Biochemist: Which surface of the target does this binder cover? The target is ADP-ribose pyrophosphatase from Pseudomonadota: MRIRPSARLLLLDQFGCVLLFKFVFRSGALAGRQYWATPGGGLEEGETFEQAALRELSEETGFHTEQVGPSIGNRSFDLQLPDGEMVRAEEQFFAVRAERGAISDSGWTDLEREVMADHHWWSTAELVSSTEIIFPDGILDLMEAAAAQPALPIAARR

The starting design is an 89-residue minibinder: MSKFEKKMLKIFKEAMEKLKKYDLTILEAYEFLERTKRLYKKLLKKKENASDEEKQKLVDAFKEALEEYVENTKEYKEEKEEEKKKKNQ

Predicted starting complex, target first:
């Protein structure tokens, strides 16, 4: 079974809201359907999870920090891709604080621009009451874990 | 947008159109996007120092990968539909 490693960011603002990106499908049976996901993505060749977290934070948001702390939560689960392949997703989540600010899209690929529709800083109250599809499905538990940390890395816009 | 990037986006959009008839779940669509984003980023890095001939090989590789994914998806979904019909007999 192939391993698919990913690093994800809980980017938390001064109010405890988490940044999520909205993805929208423009055609097909899923047209008009949408989901929200944390910043992040797959590891590149030779990267640690921490290196991938730093890279994805910068590329997707424009926020920078010199290092991330230890992972605040790990997810391991088997999933079946649309083509029937079974993979094991290995996800590590890194909490980072920042002052809420503009998101830079200068690091986005053209493919990301095609599907990325919006972003929002979600409060826990919004997450509890929402009917939206949000990845990861355990995001509230991760936010609780982040709140239990005595200090989180602080990122800033450049 | 460069000629390379225009070709790659066209390939991506064509694959999305072909996949629409297989009724992907939201999770399946999310996984298609994550896989494709990862491949696209890898090929963009290889393009940086590539000749025009090498760039075309990267475009062809992307097309072949997405067409294979679409064909595998078709085969898998048709197998699941056949299995469902046999259980209902």
């Amino acid at each position: 079974m192939r391993i698919r490693p990913s690093a994800r960011l809980l980017l938390l603002d001064q109010f405890g809201c988490v940044l999520l990106f909205k993805f929208v499908f423009r055609s097909g049976a899923l047209a008009g359907r949408q989901y929200w996901a944390t910043p992040g993505g797959g590891l590149e060749e030779g990267e640690t999870f921490e290196q991938a977290a730093l890279r994805e934070l910068s590329e997707e948001t424009g926020f920078h920090t010199e290092q991330v702390g230890p992972s605040i939560g790990n997810r391991s689960f088997d999933l079946q891709l649309p083509d029937g392949e079974m993979v094991r997703a290995e996800e590590q989540f890194f909490a980072v604080r920042a002052e809420r600010g503009a998101i830079s899209d200068s690091g986005w690929t053209d493919l990301e621009r095609e599907v990325m529709a919006d972003h929002h800083w979600w409060s826990t109250a919004e997450l509890v009451s929402s009917t939206e599809i949000i990845f990861p499905d355990g995001i509230l538990d991760l936010m609780e874990a982040a709140a239990a940390q005595p200090a989180l890395p602080i990122a800033a816009r450049r | 947008m460069s000629k390379f990037e225009k070709k790659m986006l066209k390939i991506f959009k064509e694959a999305m159109e072909k996949l629409k008839k297989y009724d992907l779940t939201i999770l399946e669509a999310y996984e298609f996007l994550e896989r494709t984003k990862r491949l696209y980023k890898k090929l963009l890095k290889k393009k940086e120092n590539a000749s025009d001939e090498e760039k075309q090989k990267l475009v062809d590789a992307f097309k072949e990968a997405l067409e294979e994914y679409v064909e595998n998806t078709k085969e898998y979904k048709e197998e699941k539909e056949e299995e469902k019909k046999k259980k209902n007999q």

Structural biologist: Its three helices cover a mixed surface. The target offers nonpolar patches around F25, L111 and V115, around Y35 and F135, and around L81 and P82. It also presents basic R4 and R8 and acidic E56, E59 and E112. All structures and outcomes here are computed, with no experimental confirmation.

Biochemist: Each step mutates the baseline, the best design so far. Is binding lower or higher after L24→V/L33→F?

Structural biologist: Lower, by prediction, so the baseline stays. Binder L33, in helix 2, rests against target F25 and V115, whereas phenylalanine meets L111, E112 and V115. Binder loop residue V24 sits on target P82. Binder F12 loses target V115, and binder L27 and Y30 lose target F135, suggesting that the pair disturbs the wider packing.

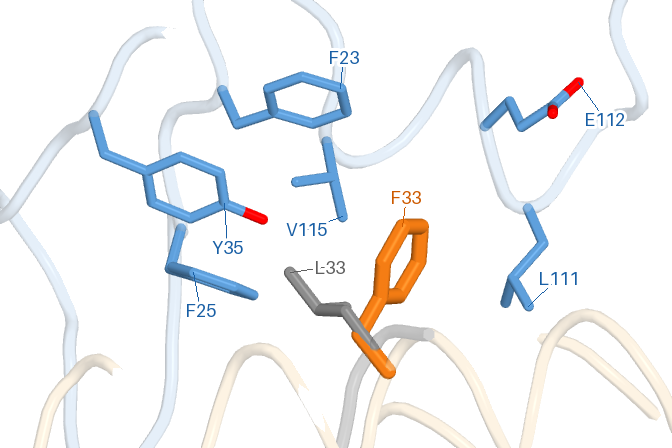
L33→F near target F25, L111, E112 and V115, with the old side chain gray, the new one orange and target residues blue. Dashes in these pictures mark polar contacts in a single prediction; only those that persist from model to model count as bonds in the text.

Biochemist: Is E5→R/K41→L tolerated without loss of affinity?

Structural biologist: No, predicted affinity falls sharply, and the binder has no reliable placement. Arginine might relieve the repulsion between binder E5 and target D110. However, leucine cannot replace the salt bridges from binder K41 to target E56, E59 and E112, which seems the likelier cause.

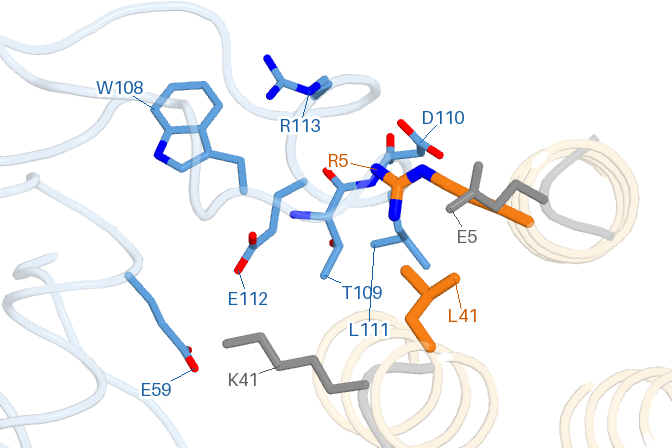
E5→R/K41→L laid onto the baseline pose, near target E59, T109, D110 and E112.

Biochemist: Does K20→E/E34→Y make the association less stable?

Structural biologist: Yes, far less stable in the prediction, with no dependable pose. Binder K20 lies against target G28, and binder E34 pairs with target R8. Reversing one charge and replacing the other with a bulky ring could each contribute.

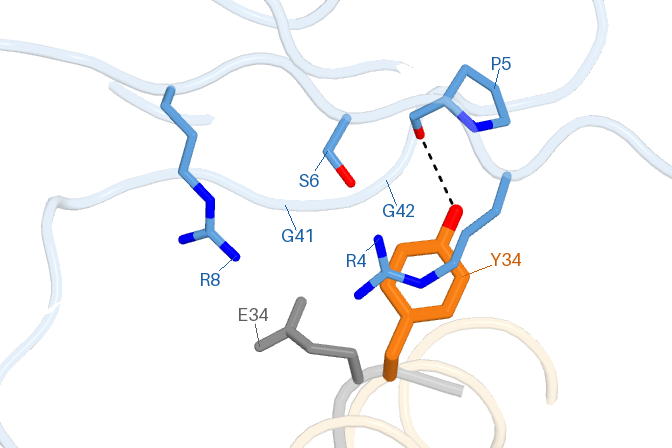
E34→Y near target R4, S6, R8 and G42.

Biochemist: Does binding go down or up with K13→N/Y30→K?

Structural biologist: Predicted binding goes up, and both mutations enter the baseline. In helix 1, N13 replaces a salt bridge to target E114 with a hydrogen bond. In helix 2, K30 keeps the tyrosine's packing against target Y35 and F135, presumably through its methylene chain, but drops the hydrogen bond to target R8. These contacts don't readily explain the gain.

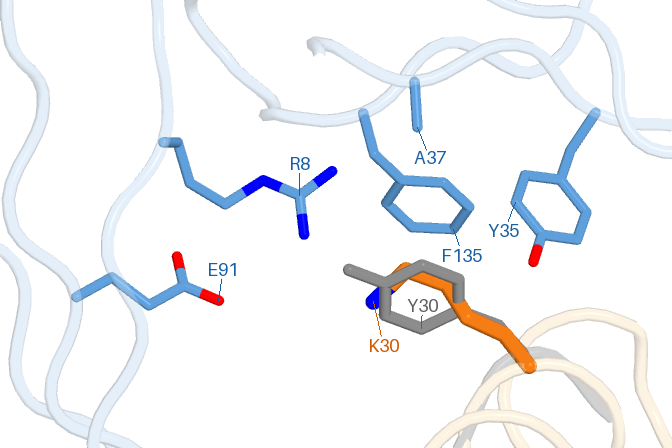
Y30→K near target R8, Y35 and F135.

Biochemist: Can the new baseline take E31→D/E34→K without losing affinity?

Structural biologist: No, a large loss is predicted, and the pose is uncertain. Binder E31 forms a salt bridge with target R4 and lies along L79 and L81, which shorter aspartate may struggle to reach. Binder E34 only grazes target R4 in this baseline, but lysine would bring positive charge to a basic patch.

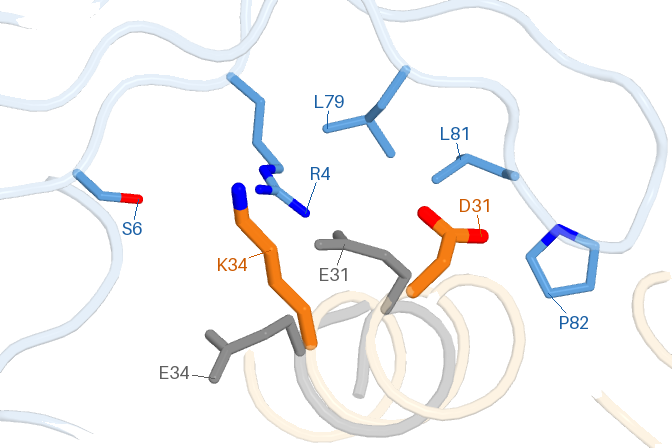
E31→D/E34→K laid onto the baseline pose, near target R4, L79 and L81.

Biochemist: Does E31→Y/K45→R destabilize the complex?

Structural biologist: Yes, severely as modelled, leaving no trustworthy pose. Tyrosine removes the charge that pairs binder E31 with target R4. Arginine could in principle keep binder K45's salt bridge to target E44, so I suspect position 31, though it isn't tested alone.

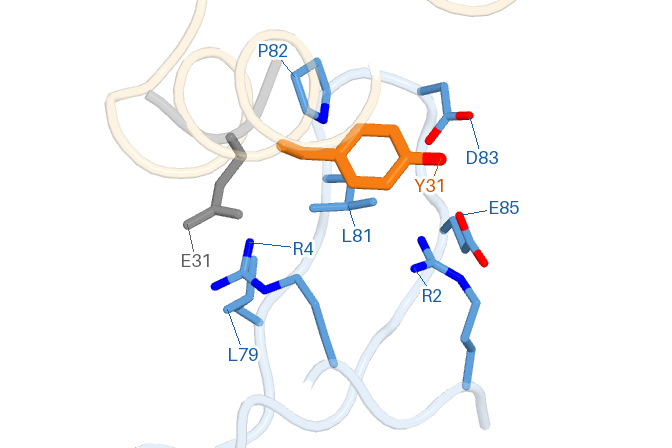
E31→Y laid onto the baseline pose, near target R4, L79 and L81.

Biochemist: Is binding weaker or stronger after L9→N/F12→W?

Structural biologist: It is predicted to be much weaker, with the binder's position unresolved. In helix 1, L9 covers target D110 and L111, while F12 covers target L111 and V115. Asparagine gives up nonpolar surface, and tryptophan may be too large for this patch.

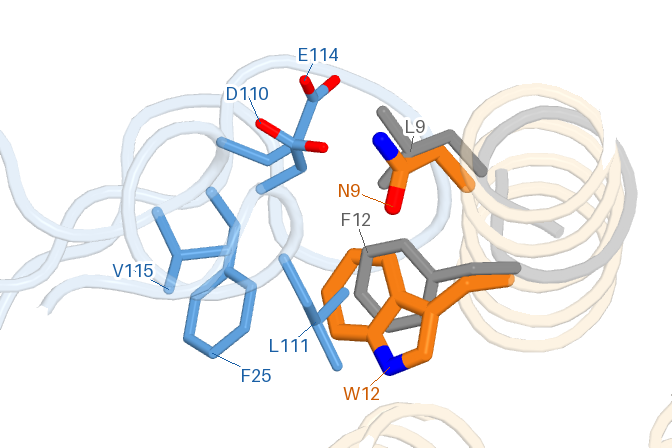
L9→N/F12→W laid onto the baseline pose, near target D110, L111 and V115.

Biochemist: Does affinity hold up with K20→I/T73→W?

Structural biologist: No, computed affinity drops steeply. Binder K20 touches target G28 and A29, while isoleucine keeps only G28. In helix 3, W73 meets target P82 as threonine does. Yet binder E28, E31 and R35 lose target P82, L81 and E85 respectively, so the large ring may be pushing that region away from helix 2.

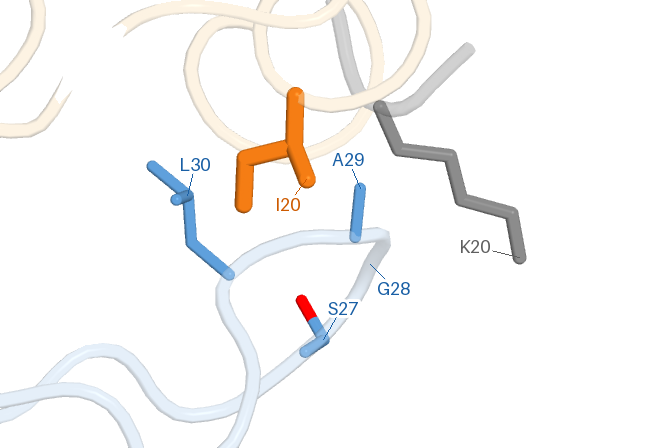
K20→I near target S27, G28, A29 and L30.

Biochemist: Is the association less stable with Y40→T/K45→Y?

Structural biologist: Yes, much less by prediction, and no clear pose emerges. Binder Y40 spreads over target T109 and L111, an area threonine probably cannot cover. Tyrosine at binder position 45 also forfeits the salt bridge to target E44.

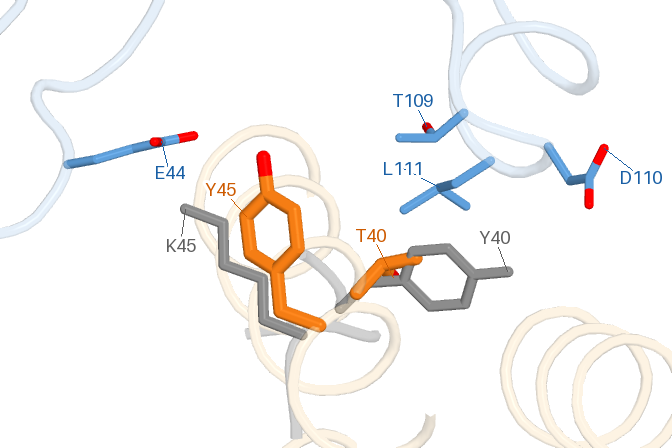
Y40→T/K45→Y laid onto the baseline pose, near target E44, T109 and L111.

Biochemist: Which way does binding move after I26→Q/E28→L?

Structural biologist: Far down in the prediction, without a convincing placement. Binder I26, early in helix 2, nestles among target R33, Y35 and I133, where a polar amide may fit poorly. Binder E28 leans on target P82, and the effect of leucine there can't be separated out.

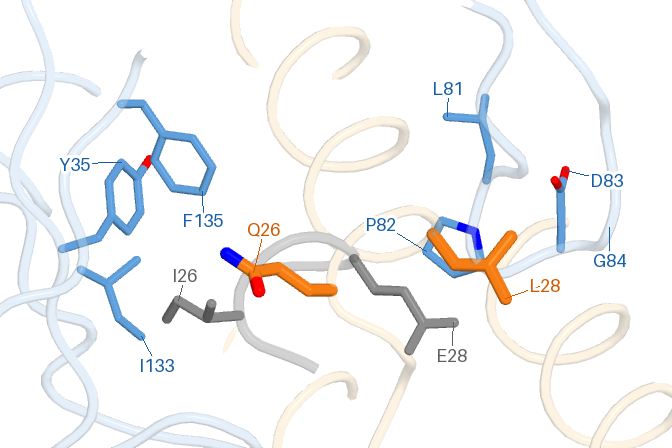
I26→Q/E28→L laid onto the baseline pose, near target Y35, P82 and I133.

Biochemist: Is T25→W/K77→V tolerated?

Structural biologist: No, much of the expected affinity is lost, along with a reliable pose. Binder T25, in a loop, only brushes target R33, and binder K77, in helix 3, hardly reaches target P82. Such light contacts don't explain the loss, though the binder's own shape might be affected.

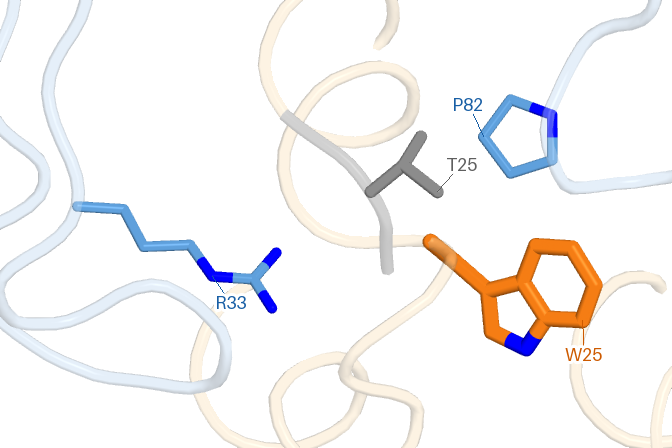
T25→W laid onto the baseline pose, near target R33 and P82.

Biochemist: Does L24→Y/K30→M loosen the association?

Structural biologist: Yes, greatly, as modelled. Binder position 24 exchanges a backbone hydrogen bond with target R33 for packing against L30 and P82. Methionine keeps lysine's contacts with target Y35 and F135, while binder M16 loses target F25. Binder E31, E34 and K41 all gain polar contacts, so added contacts need not mean a better design.

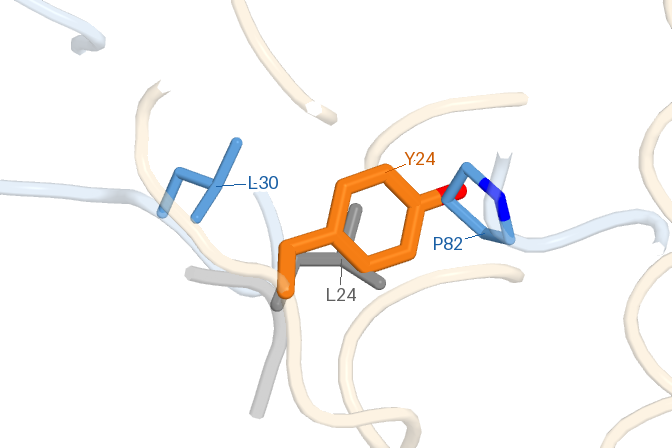
L24→Y near target L30 and P82.

Biochemist: Is binding lower or higher after F12→L/L33→M?

Structural biologist: Predicted binding is lower. Binder position 12 keeps target L111 but loses V115, and binder position 33 keeps target V115 but loses F25. Both remain hydrophobic, which suggests that size and shape matter here too.

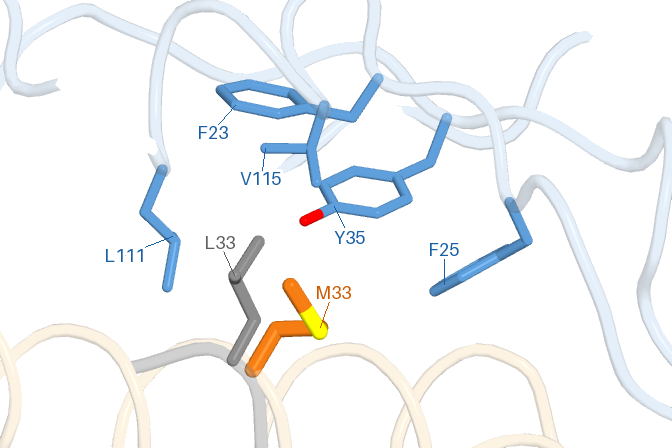
L33→M near target F25, L111 and V115.

Biochemist: Is affinity preserved with L9→R/R38→A?

Structural biologist: No, computed affinity declines. Binder R9 gains a salt bridge to target E114 but gives up leucine's packing against D110 and L111, and binder K37 also loses target L111. Alanine removes binder R38's like charge beside target R4, along with its packing there and its hydrogen bond to target S6. The lost contacts apparently outweigh the better charge matching.

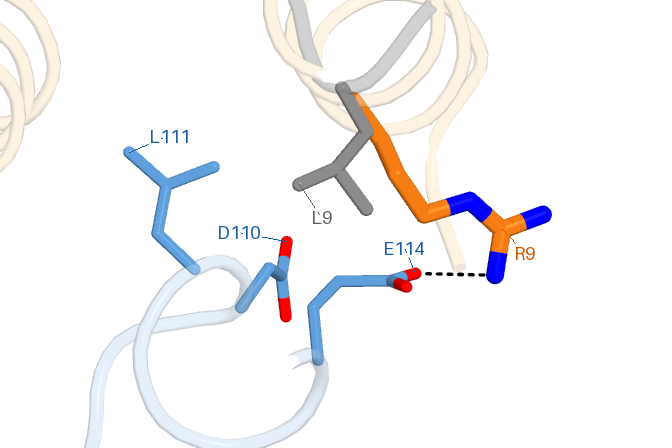
L9→R near target D110, L111 and E114.

Biochemist: Does F4→L/E67→Q make the complex less stable?

Structural biologist: Yes, the predicted loss is large, and the pose is in doubt. Neither binder F4 in helix 1 nor E67 in helix 3 touches the target consistently, so the contacts offer no explanation.

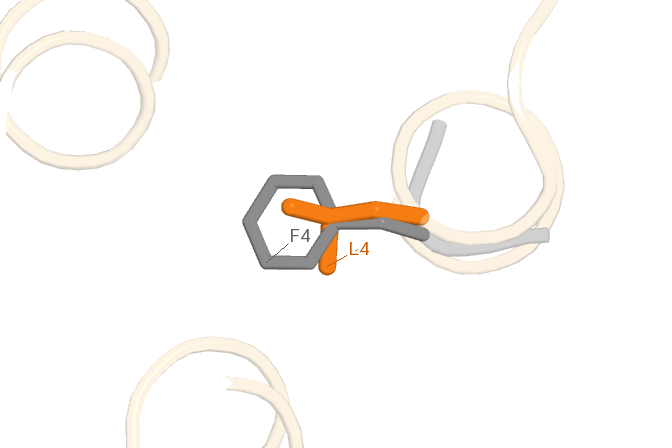
F4→L laid onto the baseline pose, with no target residue close enough to be drawn.

Biochemist: Does binding fall or rise with K20→Q/E48→K?

Structural biologist: It is predicted to rise, and both mutations are carried forward. Where binder K20 simply rests on target G28 and A29, glutamine hydrogen-bonds to the backbone of target S27 and L30 and lies against G28 and L30. Its amide can both donate and accept hydrogen bonds, which may suit this loop better than lysine, glutamate or isoleucine does. Binder I26 also gains target F25, while binder L24 loses its backbone bond with target R33. Binder position 48 has no lasting target contact before or after, but a contribution from its charge reversal can't be excluded.

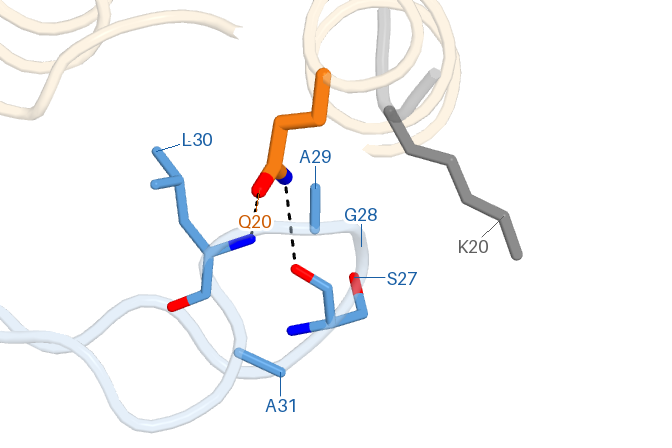
K20→Q near target S27, G28, A29 and L30.

Biochemist: Which design is best overall?

Structural biologist: The one carrying K13→N/K20→Q/Y30→K/E48→K, predicted to bind far better than the start and with a confidently modelled interface: MSKFEKKMLKIFNEAMEKLQKYDLTILEAKEFLERTKRLYKKLLKKKKNASDEEKQKLVDAFKEALEEYVENTKEYKEEKEEEKKKKNQ

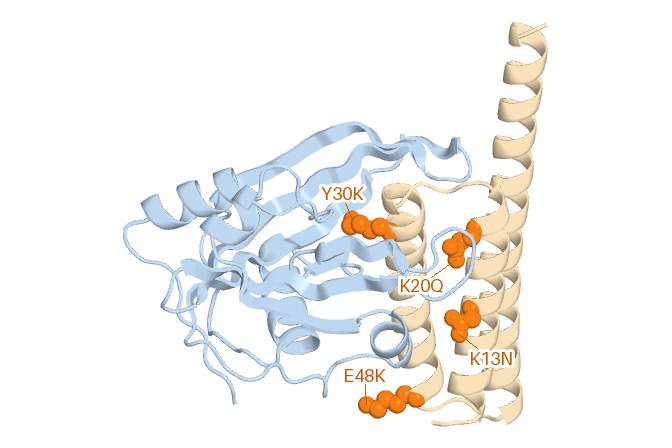
The whole final complex, with the target pale blue, the binder pale orange and side chains that differ from the start as orange spheres.

Biochemist: So what does this target want from a binder?

Structural biologist: The mutations all come in pairs, so single-position preferences are inferences. The predictions favor well-fitted hydrophobic and aromatic side chains: binder L9, F12, L33 and Y40 over the target's L111 and V115 patch, and binder I26 against target Y35 and I133. Helix 3 covers the target's P82 region with binder Y69, T73 and Y76.

They also favor complementary charges along helix 2, with binder E31 and E34 facing target R4 and R8, and binder K37, K41 and K45 facing the target's glutamates. Amides at binder positions 13 and 20 supply hydrogen bonds, and lysine at 30 lies against target Y35 and F135.

They argue against removing those salt bridges, making the hydrophobic positions smaller or polar, and adding bulky rings at binder positions 24, 25, 33 or 73. Even binder residues with little target contact should not be assumed free to change.